# Mutating a nanobody against a MerR family transcriptional regulator

The target was a MerR family transcriptional regulator from the Terrabacteria group.

Target sequence: MGLFNKGEDVPRYVISVAARLVGTTPHKLRAYERAGLISPARTEGNIRLYSDRDIQRLRRINALTQRGVNLAGVKLILEMEEKRGGR

Starting nanobody, numbered sequentially rather than by an antibody scheme: QVQLVESGGGLVQAGGSLRLSCAASGITLRFHTLAWYRQDPGKQRALVARIDSGGSTEYDDSVKGRFTISRDNAKNTVHLQMNSLKPEDTAVYYCNAEGQWTGRQYWGQGTQVTVSS

In silico complex, binder last:
């Protein structure tokens, strides 16, 4: 197995810190995970750890929900953005 | 259907250059983190080079200064310029795209690079 250097993917933030960085609550972050919008790493003690890339994704999710989009709609919008150039 | 198609592999003498290309259909690479991986026989795929949606790059230490990853969002392609090739660079190279928002990954079928001494 080769060395893997992914600074933005390194798990760093516990849920309380991640919520503060995103501008939301831990409750909402858990709801986003239950909806399949985010999948943070877990320690052996089952503690969620969010990476910088996770924070970027969460900020986008949170912004859409603040505009009144429900979580199913958020998922669809993000999927459509990634596929917009393919038909 | 999403498809990643690599091209540009082949046989080259040590010290030579190759340019790998990967063209995508069914997804917009602008919203993906793009990478090239290599696979040696009997081993797992290893990251060679990576470029995020903002253009920030990351390289394996063995290729720094010799390989350059680039993206062309308008043409929906990613490239790997491979200079000063060594026999050790011989491998199958795979294009990878990971959705910026969803994290979904897509892989090409791979292209063989063979560097003769």
């Amino acid at each position: 197995m080769g060395l893997f250097n992914k600074g933005e993917d390194v798990p760093r933030y516990v849920i309380s810190v991640a919520a503060r960085l995103v501008g939301t609550t831990p409750h909402k972050l858990r709801a986003y995970e239950r909806a399949g919008l985010i999948s943070p790493a877990r320690t052996e003690g089952n503690i969620r750890l969010y990476s910088d890339r996770d924070i970027q994704r969460l900020r986008r999710i949170n912004a859409l929900t603040q505009r009144g989009v429900n979580l199913a709609g958020v998922k669809l919008i993000l999927e459509m953005e990634e596929k917009r150039g393919g038909r | 259907q999403v498809q990643l198609v690599e091209s540009g592999g082949g046989l080259v003498q040590a010290g030579g250059s190759l340019r790998l290309s990967c063209a995508a259909s069914g997804i917009t690479l602008r919203f993906h983190t793009l990478a090239w991986y290599r696979q040696d026989p009997g081993k797992q795929r290893a990251l060679v080079a990576r470029i995020d949606s903002g253009g920030s790059t990351e390289y394996d230490d063995s290729v720094k200064g010799r390989f350059t990853i680039s993206r062309d969002n308008a043409k929906n392609t990613v490239h790997l310029q491979m200079n000063s090739l060594k026999p050790e660079d011989t491998a199958v190279y795979y294009c990878n795209a990971e959705g910026q928002w969803t994290g979904r990954q897509y892989w090409g079928q791979g292209t063989q690079v063979t560097v003769s001494s």

Every structure here was modeled, and every binding effect is a prediction, not a measurement.

Round 1. Once T28I and T102V were in the sequence, predicted affinity was far lower. The binder's T28, in CDR1, had hydrogen-bonded to the backbone of target E82 and G85, while T102, in CDR3, had bonded to E82. Both mutations removed a hydroxyl, but the variant could not be placed reliably, and neither could be blamed alone. The starting design remained the baseline.

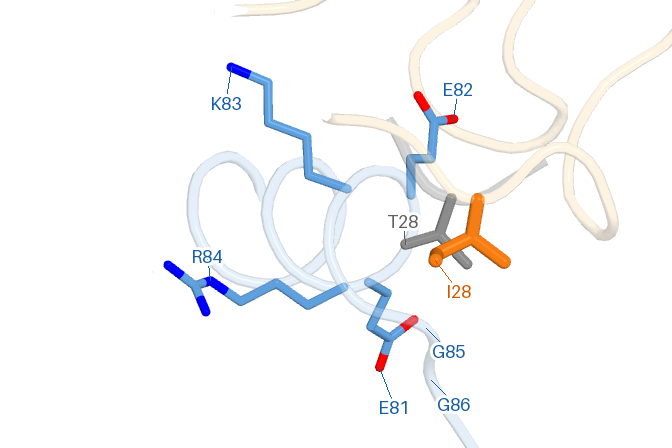
T28I near target E82, K83 and G85, with the old side chain gray, the new one orange and target residues blue. Each close-up shows one of several predicted models, with close polar atoms joined by dashes; a bond that most other predictions lack is treated as absent in the text.

Round 2. Bearing G99Q, the binder was predicted to bind much less strongly. G99, in CDR3, had only grazed target R57 and E82. No dependable binding geometry emerged for glutamine, so it is only an inference that the loop needed glycine's small size or backbone freedom.

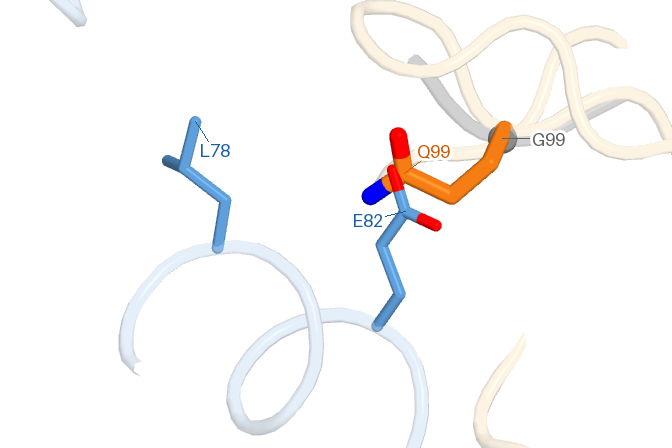
G99Q, overlaid on the baseline's pose, with target L78 and E82.

Round 3. According to the prediction, F31I with G103P made the binder about as good at holding the target as before. In CDR1, F31 had packed against target E81 and E82, whereas I31 met E82, G85 and G86. In CDR3, G103 had skimmed target R57, whereas P103 rested on L37, I38 and S39. Hydrogen bonds elsewhere were both gained and lost, perhaps canceling out. Neither mutation was kept.

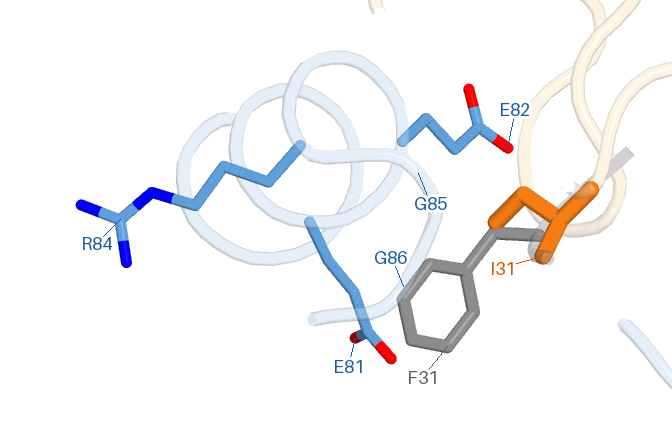
F31I with target E81, E82, G85 and G86.

Round 4. The change was T33S with T102S, and the predicted hold on the target was looser. The binder's T33, in CDR1, had hydrogen-bonded to target R53, and T102 had both bonded to and packed against E82. Serine retains the hydroxyl but lacks threonine's methyl group, so lost packing at either site was plausible, though the modeled complex was too uncertain to show it.

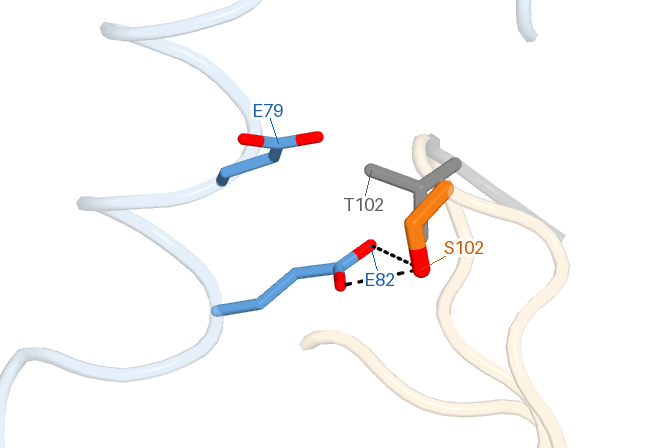
T102S beside target E79 and E82.

Round 5. The I27T variant looked, in the prediction, like a far worse binder than the baseline. I27, in CDR1, had made only glancing contact with target E82 and K83, too little to explain the loss, and the variant had no reliable placement. Isoleucine may have helped support the loop's shape.

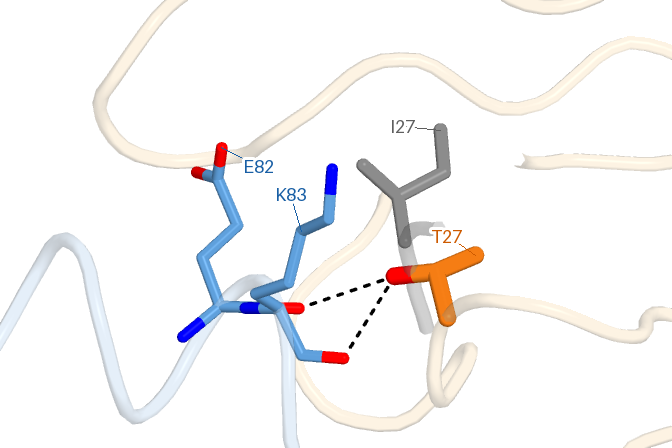
I27T beside target E82 and K83.

Round 6. With G26I and W101F in the sequence, computed affinity fell steeply. The binder's G26, in CDR1, had merely brushed target K83. W101, in CDR3, had lain against target R57, R60, L78 and E82 and hydrogen-bonded to E81. Phenylalanine offers a smaller ring with no hydrogen-bond donor, while replacing glycine can strain a loop. Either could have mattered, and no trustworthy structure distinguished them.

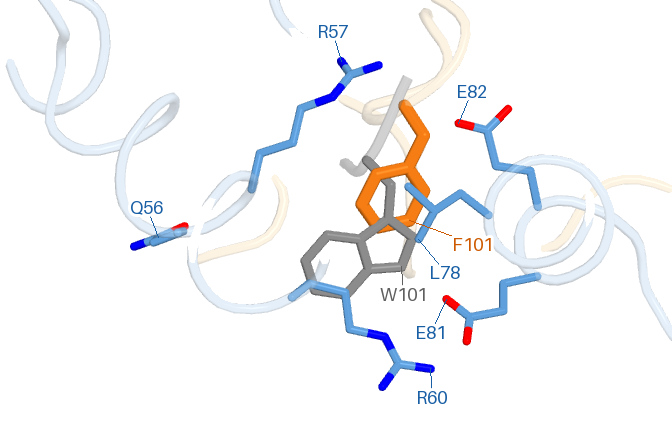
W101F among target R57, R60, L78, E81 and E82.

Round 7. Carrying I27F, the binder was expected to bind less strongly. Its position on the target was uncertain, so nothing showed what replaced isoleucine's light contact with target E82 and K83. Since both a small polar residue and a large aromatic one had fared poorly, this position seemed to favor isoleucine's aliphatic shape.

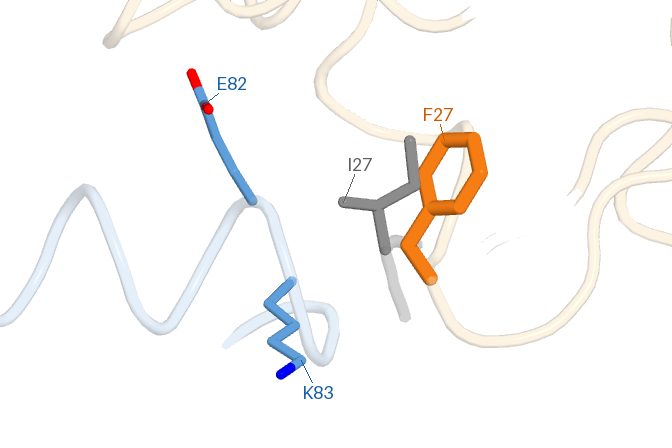
I27F with target E82 and K83.

Round 8. The prediction was that T33F with T102S made the binder worse at holding the target. Phenylalanine's side chain could not reproduce T33's hydrogen bond to target R53, and serine offered less surface to E82, although the new contacts were unresolved. Rounds 4 and 8 shared T102S, but both also replaced T33, so neither isolated the cause.

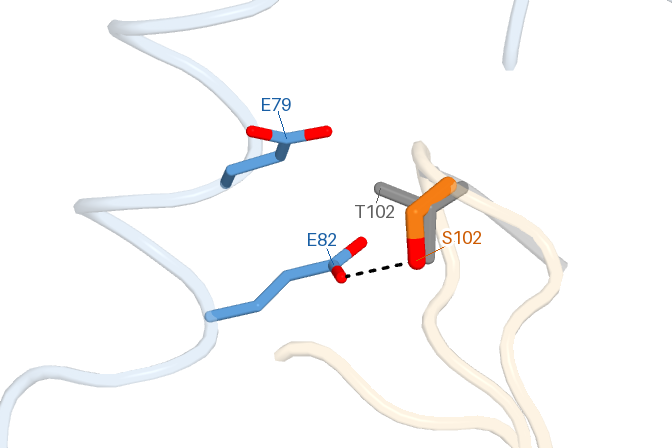
T102S with target E79 and E82.

Round 9. The mutations were I27F and E58K, and their computed effect was a looser hold. The binder's E58, in CDR2, had touched target N5 and hydrogen-bonded to the backbone of K6. A lysine there might repel K6, but no convincing complex was obtained. I27F alone had already done comparable harm, leaving the contribution of E58K unclear.

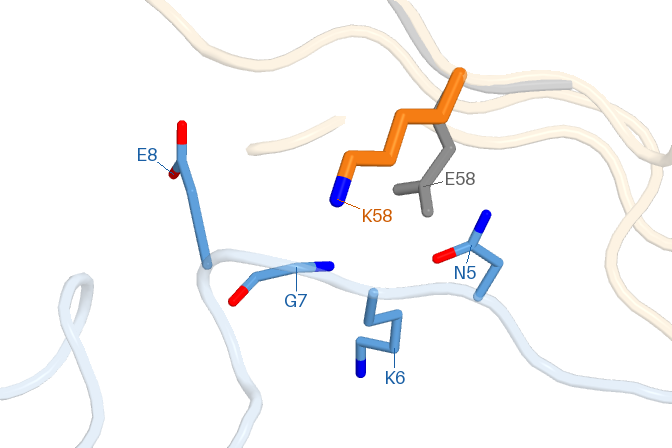
E58K, overlaid on the baseline's pose, with target N5, K6, G7 and E8.

Round 10. The modeled T28D variant looked like neither a better nor a worse binder than the baseline. Aspartate preserved the backbone-to-backbone hydrogen bond with target E82 and the packing against G85, while giving up the bond to G85's backbone. A main-chain bond can survive a change of side chain, which may explain the tolerance. T28D was not kept.

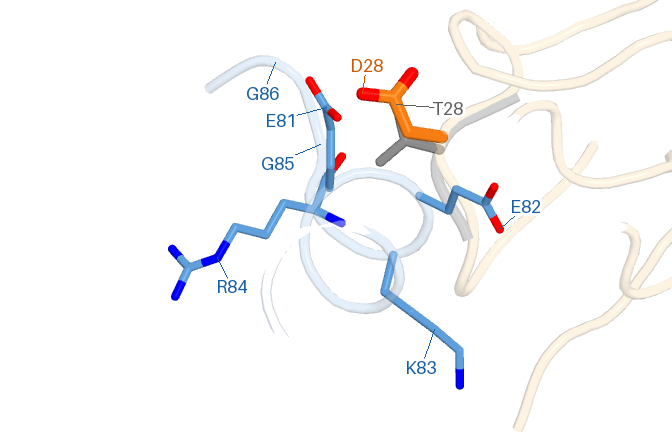
T28D along target residues E81 to G86.

Round 11. Once R30T was introduced, predicted affinity was lower. The binder's R30, in CDR1, had made no consistent contact with the target, and the variant could not be positioned with confidence. The contacts therefore did not explain this result.

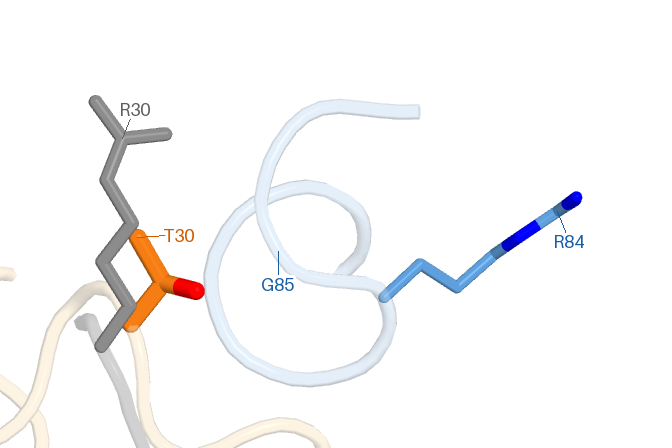
R30T near target R84 and G85.

Round 12. Bearing W101Y, the binder was computed to bind less strongly. This time the tryptophan spanning target R57, R60, L78 and E82 was replaced on its own. Tyrosine is also aromatic and can donate a hydrogen bond, so the loss suggested that the size and geometry of tryptophan's double ring mattered. Where the tyrosine sat remained uncertain.

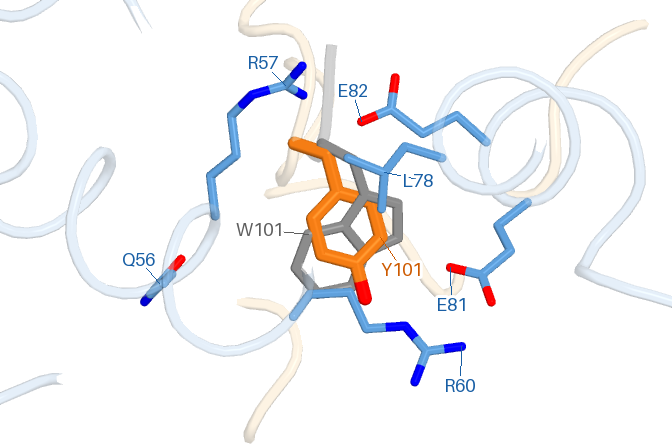
W101Y among target R57, R60, L78, E81 and E82.

Round 13. According to the prediction, R50P made the binder far better at holding the target. R50, in CDR2, had formed a salt bridge with target D9, but had also brought its positive charge close to K6 and R53. The uncharged proline packed against target F4 and K6. The binder's T33 gained a hydrogen bond to E8, and framework L47 gained packing against N5 and K6. Relief of repulsion and crowding probably outweighed the lost salt bridge. This variant became the baseline.

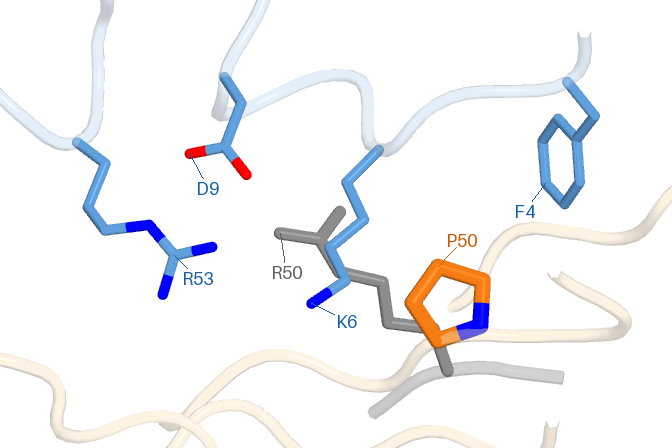
R50P with target F4, K6, D9 and R53.

Round 14. The change was D52N, and the predicted hold was neither tighter nor looser. D52, in CDR2, had sat near the similarly negative target E8, which the neutral asparagine scarcely contacted. Any relief may have been small, or offset by the loss of a backbone hydrogen bond from binder G99 to target R57. The baseline retained D52.

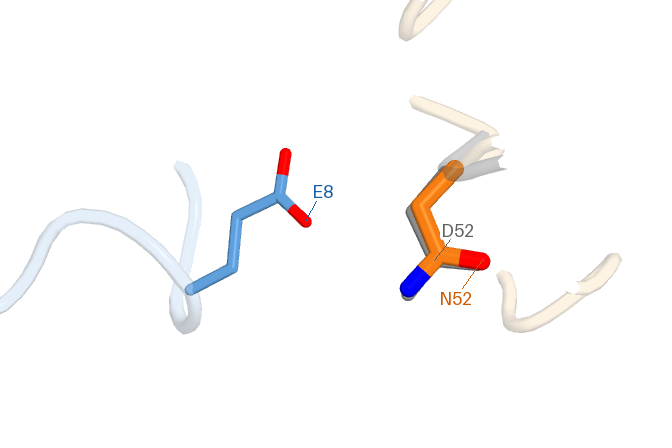
D52N beside target E8.

Round 15. The A35W variant looked like a far worse binder than the baseline in the prediction. A35, in CDR1, had lightly touched target K6, and the much larger tryptophan only skimmed F4 and D9. The contacts that binder T33 and L47 had gained in round 13 disappeared, suggesting that the added bulk displaced the target's N-terminal segment.

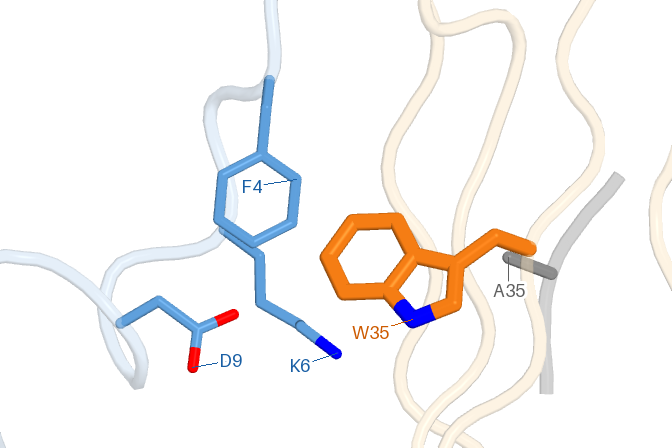
A35W with target F4, K6 and D9.

Round 16. Once T102I was in the sequence, predicted affinity was higher. Isoleucine gave up threonine's side-chain hydrogen bond to target E82 but preserved the backbone bond and the packing against L78, E79 and E82. A larger nonpolar side chain probably suited the helix surface around L78. CDR1 contacts also shifted: T28's backbone bond moved from target E82 to K83, R30 bonded to the backbone of G85, and T33 lost its bond to R53. T102I joined R50P in the baseline.

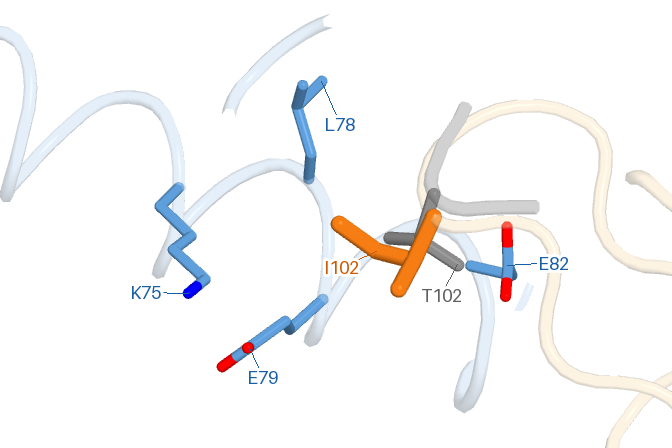
T102I with target K75, L78, E79 and E82.

Round 17. With the F31Q substitution, the binder was predicted to bind much less strongly. F31 had rested against target G85, where the absence of a side chain leaves backbone accessible. The variant gave no reliable complex. Because isoleucine had been tolerated in round 3, albeit alongside G103P, the position seemed to need a hydrophobic residue more than a ring.

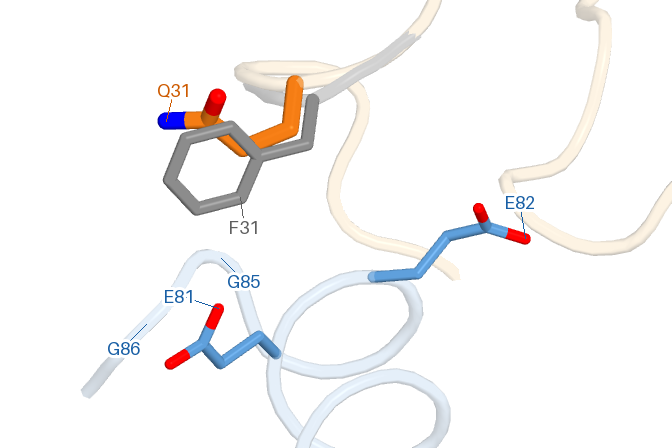
F31Q, overlaid on the baseline's pose, with target E81, E82, G85 and G86.

Round 18. As modeled, T28S with D52N made the binder better at holding the target. S28 preserved the backbone bond to target K83 and the packing against R84, but no longer lay against G85. N52 removed a negative charge near target E8. D52N alone had made little difference in round 14, but on a different baseline, so the gain could not be assigned to either mutation. Both were carried forward.

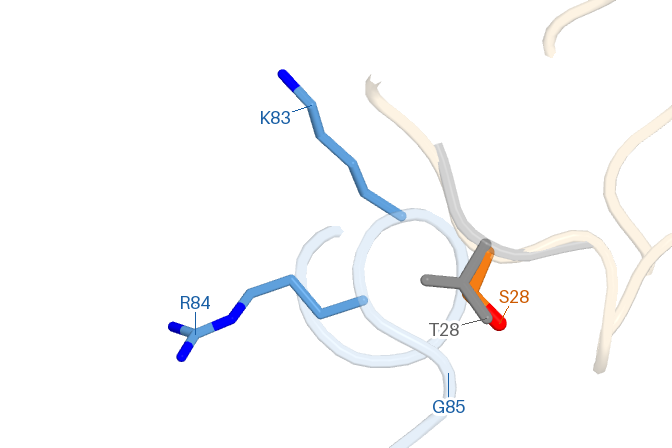
T28S beside target K83, R84 and G85.

Round 19. The mutation was T33I, and the expected hold on the target was far looser. T33 had packed against target K6 and E8 and hydrogen-bonded to E8. Isoleucine preserved that packing and reached R53, but lost the bond. New hydrogen bonds from binder N52 to E8 and from G99's backbone to R53 did not compensate. A small polar residue apparently suited these charged surroundings better, and T33 stayed.

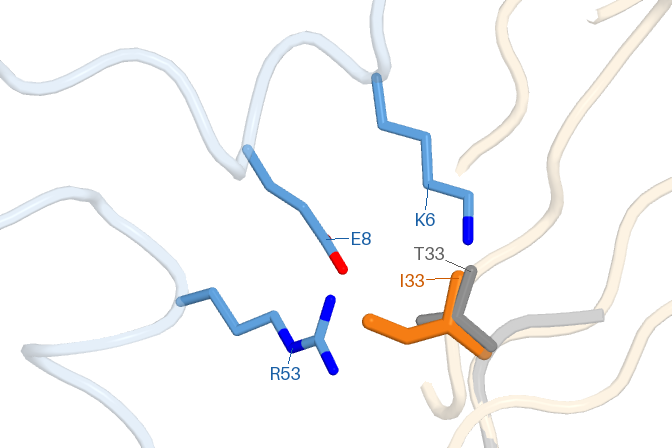
T33I with target K6, E8 and R53.

The best design was the baseline from round 18, carrying T28S, R50P, D52N and T102I. It was predicted to bind far better than the starting nanobody, and its interface was modeled with confidence.

Best sequence: QVQLVESGGGLVQAGGSLRLSCAASGISLRFHTLAWYRQDPGKQRALVAPINSGGSTEYDDSVKGRFTISRDNAKNTVHLQMNSLKPEDTAVYYCNAEGQWIGRQYWGQGTQVTVSS

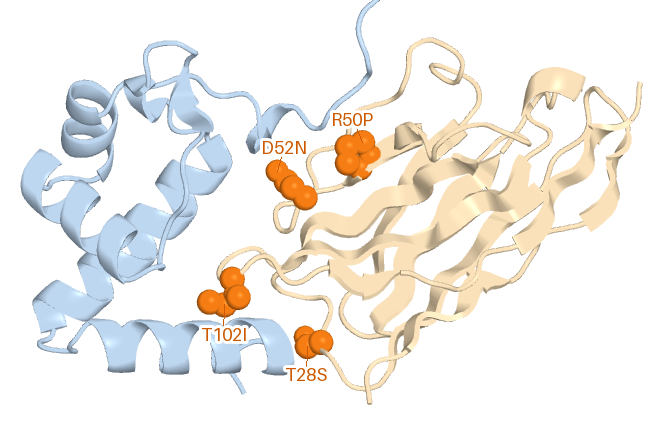
The whole final complex, with the target pale blue, the binder pale orange and side chains that differ from the start as orange spheres.

The predictions favored a binder that engaged both the target's helices and its N-terminal segment. On the helices, CDR3 carried the interface, with backbone hydrogen bonds to target R57 and E82 and a salt bridge from binder E98 to R53. The preferred residues were glycine at 99, a broad tryptophan at 101 and a nonpolar isoleucine at 102. Near target K83 to G85, CDR1 did best with isoleucine at 27, arginine at 30 and a hydrophobic residue at 31. Position 28, which bonded through its backbone, accepted small polar side chains.

Along target F4 to E8, the predictions favored a compact, uncharged proline at binder position 50, packing alongside L47, together with a small residue at 35 and a threonine at 33 able to bond to E8. Neutral asparagine was acceptable at 52. They disfavored arginine next to target K6 and R53, bulk at binder positions 35 and 99, a purely hydrophobic side chain at 33 and a smaller ring at 101. They also gave reason for care with residues such as I27 and R30, which made little contact at first yet were costly to replace.